Side-chain substitutions in a minibinder against the signal transduction protein TRAP

The starting design is a 63-residue minibinder that lays two helices against TRAP, a signal transduction protein from the Terrabacteria group.

Target sequence: MLNNEMHRIYLDVNNNEVTINRFNVAYKYTILEQINDLPQYGYAVLNHLYVNPGLEEDFERIFLNRDKHLRNTKGFENLLFLKPHRTHEHYVIITFWHDEAAYKHWQASQEYKASHKNRGTRQGADKSIVNRKLSFNISLELK

Starting design: SENIPEEERIRRIYLKLELARKYAGLLTNKQQIKIEDYMDDNVRKFSPKQITETYERLVREAQ

In silico complex, binder last:
């Protein structure tokens, strides 16, 4: 169960499903991918990605076929890839980390790698799939 | 456009999601996409009251 003072988010895994309660509203998800068992303690980042309607299958294919080196990152513990049950709701990618510092170190390394790639040759298809104006992250401590 | 704290942006996004859920049964998928496209451009510009009022107006107009 994930909880913080500003968001009342409860993660309840049952039969390959997750329920996240946000401000008294339950959002239900199907788990499309899980890496490792869920940890009881640590730091979680819930990446909420608003996928433009009609592009759900494209998004899922791209994410499921991604490079999965994250599994070997120091301090990384778990990943859940969550598909919303309803259209016009976010996909949620939850990453679980030993602590916030592990996440921040990984985040900084990703920003460095992105800034040193040739930005002029980067494919834009992934950006057209996700509406970044409606997308956001929430960070929580597991308790 | 208005710069708002990230927490307030997230709250406004959640408000829109709740409205979408409330009114989804009255809309075709095409109508909902049209409403959501409009709201997407304006969620940062509208107060929570304006979000609610605008969404409900667009639903009524789609009827």
């Amino acid at each position: 169960m994930l909880n913080n003072e500003m968001h009342r988010i409860y993660l309840d895994v049952n039969n390959n499903e997750v329920t996240i309660n946000r401000f008294n509203v339950a959002y239900k998800y199907t788990i499309l991918e899980q890496i490792n068992d869920l940890p009881q303690y640590g730091y979680a980042v819930l990446n909420h990605l608003y996928v433009n309607p009609g592009l759900e299958e494209d998004f899922e294919r791209i994410f499921l076929n991604r490079d999965k080196h994250l599994r070997n990152t120091k301090g990384f513990e778990n990943l859940l890839f969550l598909k919303p049950h309803r259209t016009h709701e976010h996909y949620v990618i939850i990453t679980f980390w030993h602590d916030e510092a592990a996440y921040k170190h990984w985040q900084a390394s990703q920003e460095y790698k992105a800034s040193h790639k040739n930005r002029g040759t980067r494919q834009g298809a992934d950006k057209s799939i996700v509406n970044r104006k409606l997308s956001f992250n929430i960070s929580l401590e597991l308790k | 456009s208005e710069n708002i704290p990230e927490e307030e942006r997230i709250r406004r996004i959640y408000l829109k999601l709740e409205l979408a859920r409330k009114y989804a049964g009255l809309l075709t998928n095409k109508q909902q996409i049209k409403i959501e496209d409009y709201m997407d451009d304006n969620v940062r510009k509208f107060s929570p009251k304006q979000i609610t009022e605008t969404y409900e107006r667009l639903v009524r107009e789609a009827q």

On the binder's first helix, I10, R11, I13 and Y14 cover a largely hydrophobic patch formed by TRAP's F23, L134 and F136. Further along, binder L17 meets target Y27 and H90, and binder R21 forms a salt bridge with target E89. The second helix reaches the target loops that carry P53, H88, N131 and K133. All structures and outcomes described here are computational predictions, not measurements.

Q: What does R21V/I33F do to the starting design?

A: The calculation strongly disfavors it. Binder R21 had paired with target E89 and hydrogen-bonded to the backbone of target A26, while binder I33 rested on target P53. Valine cannot make those polar contacts, and phenylalanine may crowd the loop. The model finds no reliable placement for this design, and the two effects cannot be separated. The start remains the baseline.

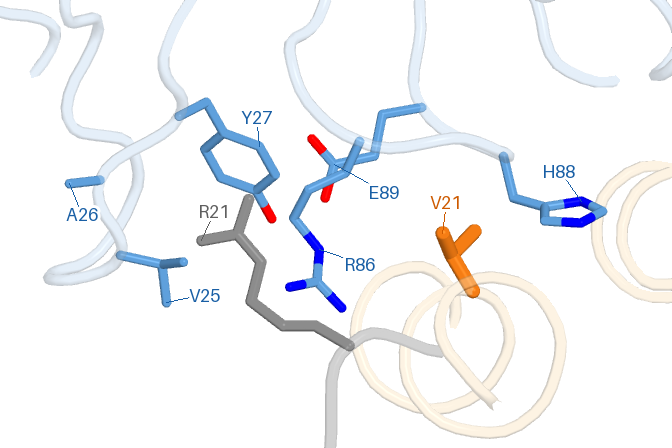
R21V on the earlier pose near target A26, Y27, R86 and E89, with the old side chain gray, the new one orange and target residues blue. Throughout, dashed lines are the polar contacts of just the one model drawn; only those that persist from model to model count as bonds in the text.

Q: How does E36L, on the second helix, fare?

A: It is favored by the calculation and becomes the baseline. The glutamate only grazed target Y50 and H88, whereas leucine packs against target L134. A nonpolar side chain probably suits that neighbor better, even though binder R9 loses its hydrogen bonds to the target backbone.

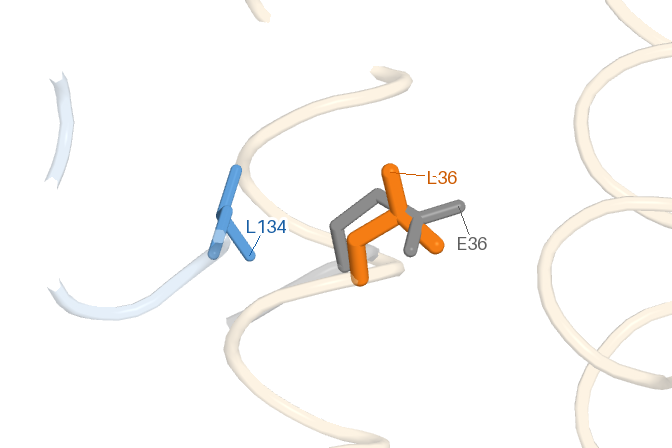
E36L beside target L134.

Q: What happens with L36P at the same position?

A: By the model, binding becomes far less likely. Leucine had rested on target L134, and with proline no dependable pose emerges. Proline lacks the backbone NH that a helix uses for hydrogen bonding, so it may distort the second helix. L36 stays.

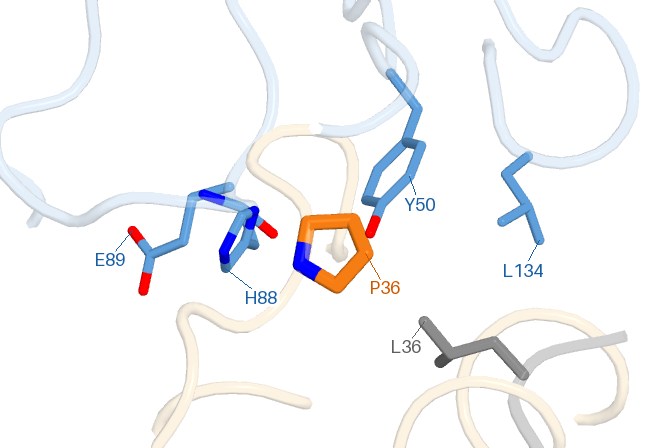
L36P on the earlier pose, near target Y50, H88, E89 and L134.

Q: What about E18D, on the first helix?

A: The calculation strongly favors it, and it joins the baseline. Glutamate had touched target V25, while the shorter aspartate makes no consistent contact. Elsewhere, binder K16, A24 and Q32 gain contacts with target L134, H88 and P53, respectively. The helices may settle better, but the local contacts do not explain so large a gain.

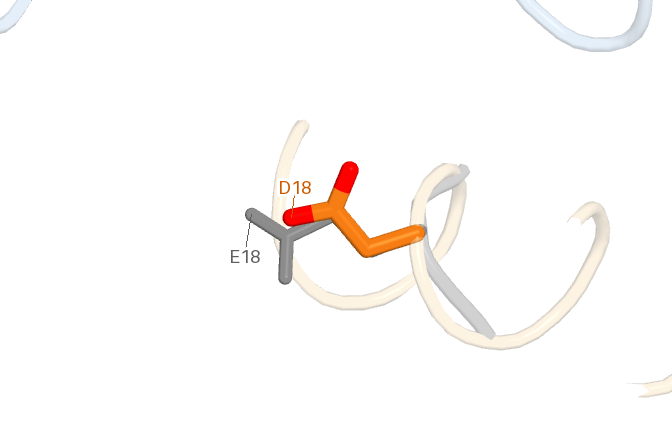
E18D, with no target residue near enough to be drawn.

Q: How does E7I, early in the first helix, compare?

A: This design is much less likely to bind, by the model, and is dropped. In the baseline, binder E7 lies against target M6 and F23. Isoleucine meets target R8 and F23 instead, and the binder adopts a different pose, so the effect may extend well beyond one side chain.

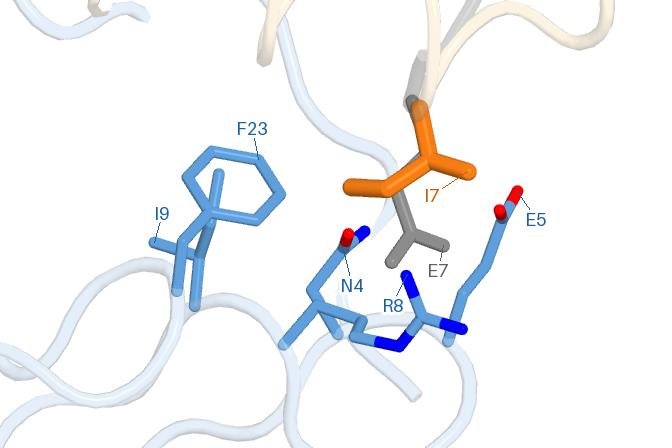
E7I near target R8, I9 and F23.

Q: What follows from E6D/I10E?

A: The pair is heavily disfavored by the calculation, so the baseline stands. Binder position 6 makes no lasting contact in either form. Binder I10 had packed against target F23 and F136, whereas glutamate lies against target I138. A charge probably suits that aromatic patch poorly, though neither substitution is tested alone.

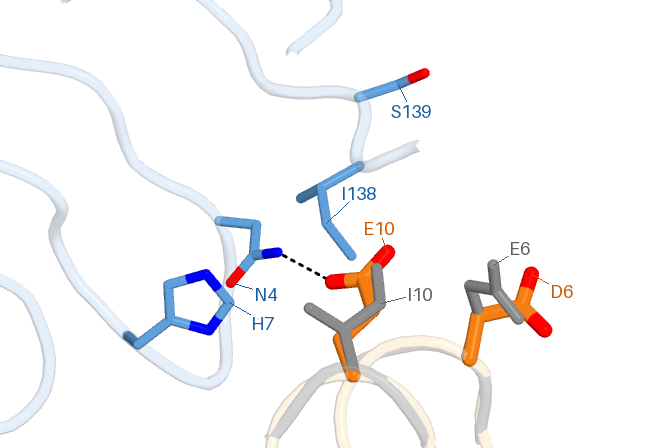
E6D/I10E with target N4, H7, I138 and S139.

Q: What is the effect of E7V/I33S?

A: The model makes binding far less likely, and neither substitution is kept. Valine preserves the contacts with target M6 and F23. Serine, on the second helix, gives up isoleucine's packing against target N52 and P53, and binder Q32 also leaves that proline. Lost cover over this loop is a plausible cause, but valine may contribute.

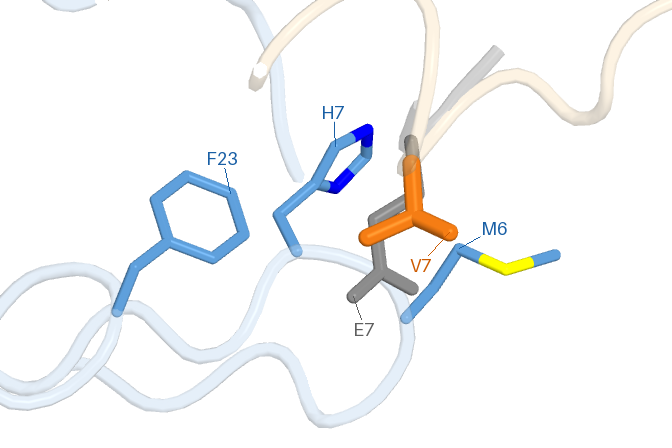
E7V beside target M6, H7 and F23.

Q: How is E7M judged?

A: It is strongly disfavored by the calculation, and E7 stays. Methionine keeps target F23 but exchanges target M6 for H7 and I9, and the pose changes. As with isoleucine, the penalty accompanies a repositioned binder, though the contacts do not show why it moves.

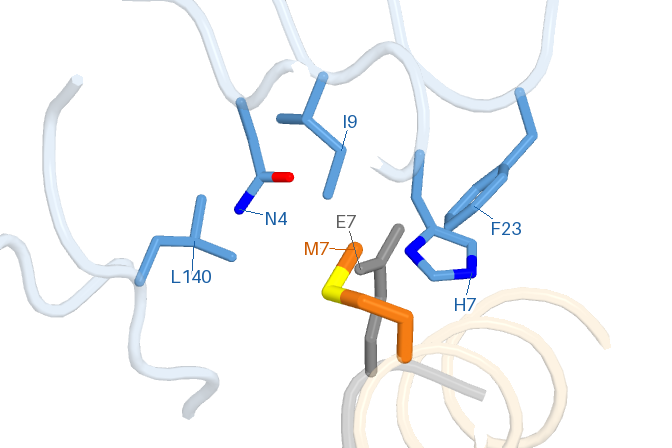
E7M among target H7, I9 and F23.

Q: What does L17G do in the first helix?

A: Predicted binding is about unchanged, and the baseline keeps leucine. Glycine loses the packing against target Y50 and H90. Meanwhile binder R21 gains a hydrogen bond to the backbone of target T87, and binder D37 gains one to target N131, which may offset the loss.

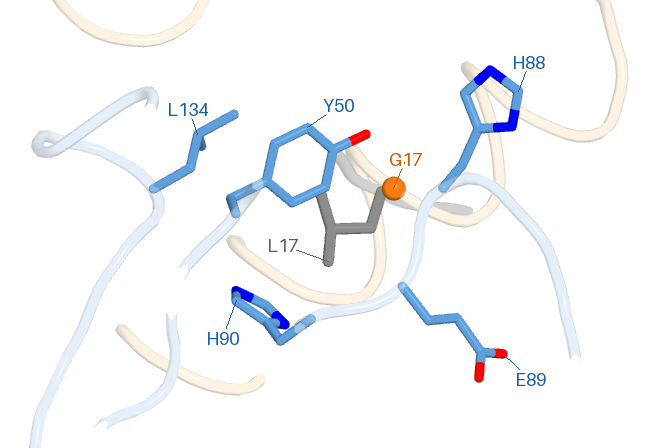
L17G facing target Y50, H88 and H90.

Q: And L17Q?

A: By the model, this design is far less likely to bind, so it is set aside. Glutamine still touches target Y50, adds target E89 and hydrogen-bonds to target H90. Since glycine is tolerated, losing leucine is unlikely to be the whole problem. Burying a polar amide may cost more than its hydrogen bonds repay.

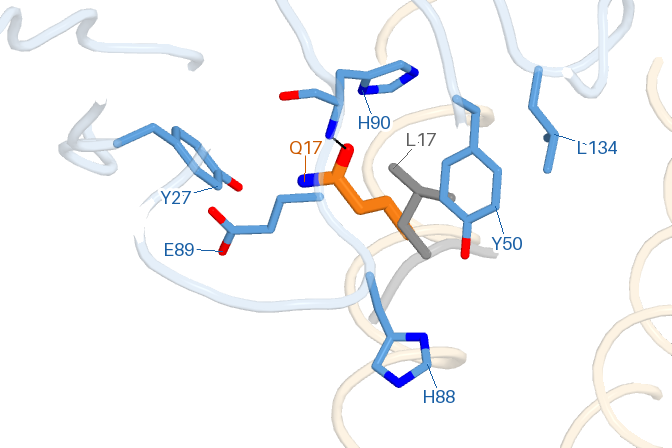
L17Q facing target Y50, E89 and H90.

Q: How does I10Y fare?

A: The calculation disfavors it by a wide margin, and I10 remains. Isoleucine spans target F23 and F136, whereas tyrosine leaves F136 and lies against target M6, H7 and F23. Glutamate here also lost target F136, suggesting that a compact hydrophobic side chain fits this spot best.

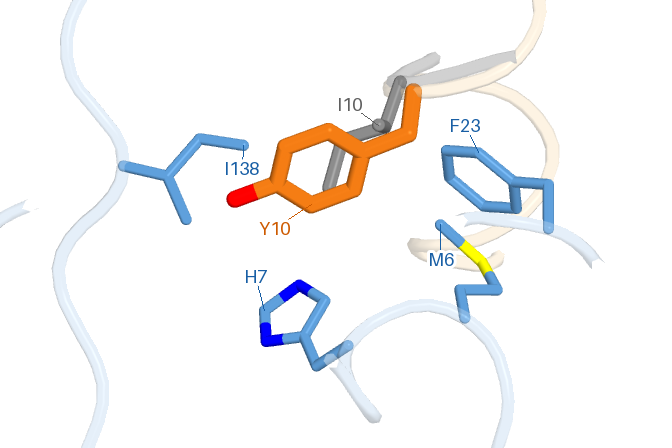
I10Y near target M6, H7 and F23.

Q: What comes of K16I/D40G, with one substitution on each helix?

A: This design is more likely to bind, by the model, and becomes the baseline. Isoleucine keeps lysine's contact with target L134 without bringing a charge. Glycine gives up aspartate's hydrogen bond to target N131 and only brushes target K133 and L134. Binder R9 regains a hydrogen bond to the backbone of target S135, and binder L36 reaches target P53. The pair may fit more snugly around target L134, but neither substitution can be credited alone.

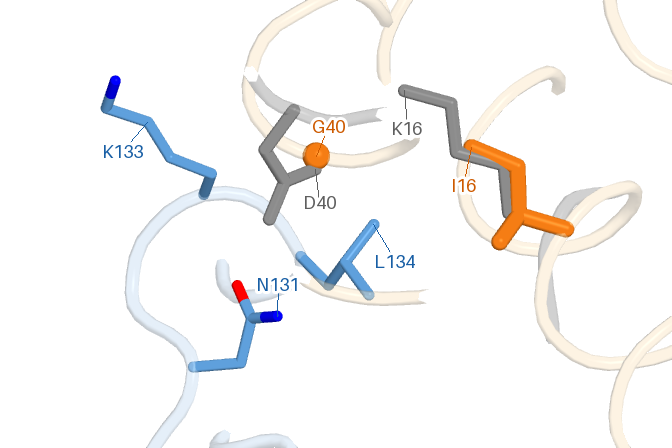
K16I/D40G around target N131, K133 and L134.

Q: What does A20H/N29I change?

A: The calculation has no real preference, so the baseline holds. Histidine keeps alanine's contact with target H88 and adds a hydrogen bond to it, while isoleucine rests on target P53 as asparagine did. The new bond may do little more than replace one to water.

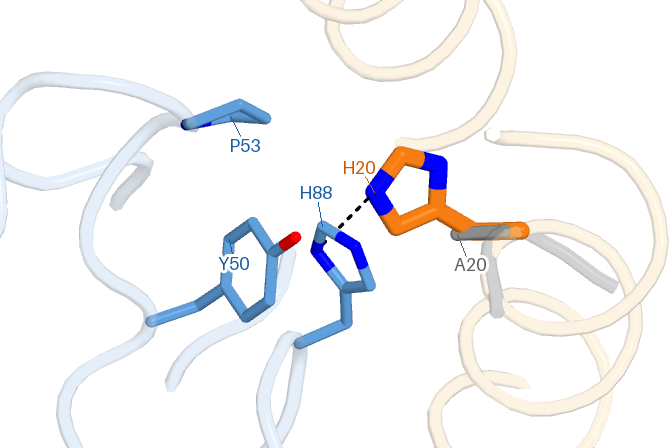
A20H with target Y50, P53 and H88.

Q: How does E7L/I13S compare?

A: It is about as likely to bind as the baseline, by the model, and is not adopted. Leucine retains target M6 and F23, and serine still touches target L134. A hydrophobic residue at binder position 7 is therefore not always penalized, although the partner substitution and the newer baseline complicate comparison with the earlier designs.

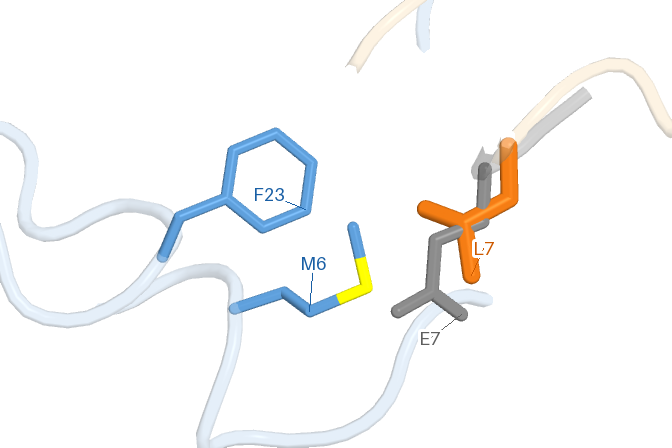
E7L against target M6 and F23.

Q: What happens with R11L?

A: It is neither favored nor disfavored by the calculation, and R11 stays. Both side chains lie against target F23, suggesting that arginine contributes its hydrocarbon stem more than its charge. Binder E7 loses its contacts with target M6 and F23, while binder R9 gains a hydrogen bond to the backbone of target K133.

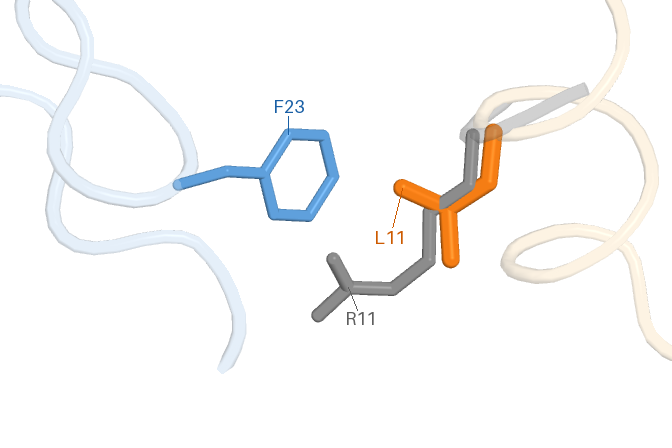
R11L beside target F23.

Q: What is the result of I16F/A20S?

A: Predicted binding stays roughly level, and the baseline is retained. Phenylalanine covers target L134 as isoleucine did, while serine loosens alanine's contact with target H88. Binder D37 gains a salt bridge to target K133 and binder L36 leaves target P53, changes that may cancel out.

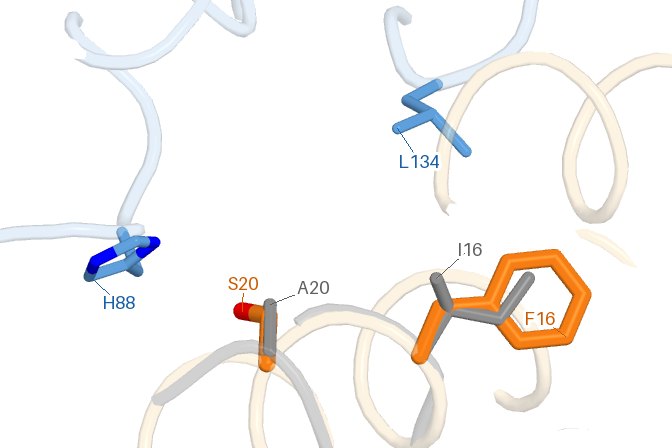
I16F/A20S with target H88 and L134.

The best design overall carries K16I/E18D/E36L/D40G. The calculation strongly favors it over the start and predicts its interface with confidence.

Final design: SENIPEEERIRRIYLILDLARKYAGLLTNKQQIKILDYMGDNVRKFSPKQITETYERLVREAQ

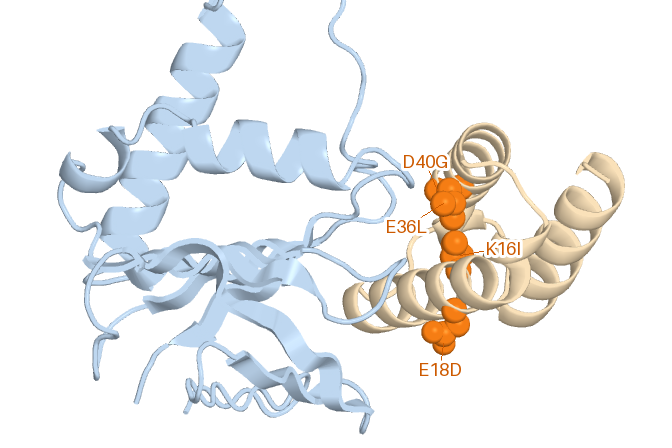
The whole final complex, with TRAP pale blue, the binder pale orange and the side chains that differ from the start as orange spheres.

The predictions favor a binder that covers TRAP's F23, L134 and F136 with nonpolar surface, supplied here by binder I10, Y14, I16 and L36, while binder I33 covers target N52 and P53. Polar contacts border this area: binder Y14 hydrogen-bonds to target R22, binder R21 pairs with target E89 and bonds to the adjoining loop backbone, and binder D41 pairs with target K133. The model prefers aspartate to glutamate at binder position 18, and favors glycine at 40 together with isoleucine at 16. Binder positions 11, 13, 20 and 29 appear more forgiving.

The predictions argue against proline at binder position 36, glutamine at 17, tyrosine at 10, and the pose-shifting isoleucine or methionine at 7. Replacing binder R21 or I33, or putting a charge at position 10, also looks unfavorable, though that evidence comes only from paired substitutions.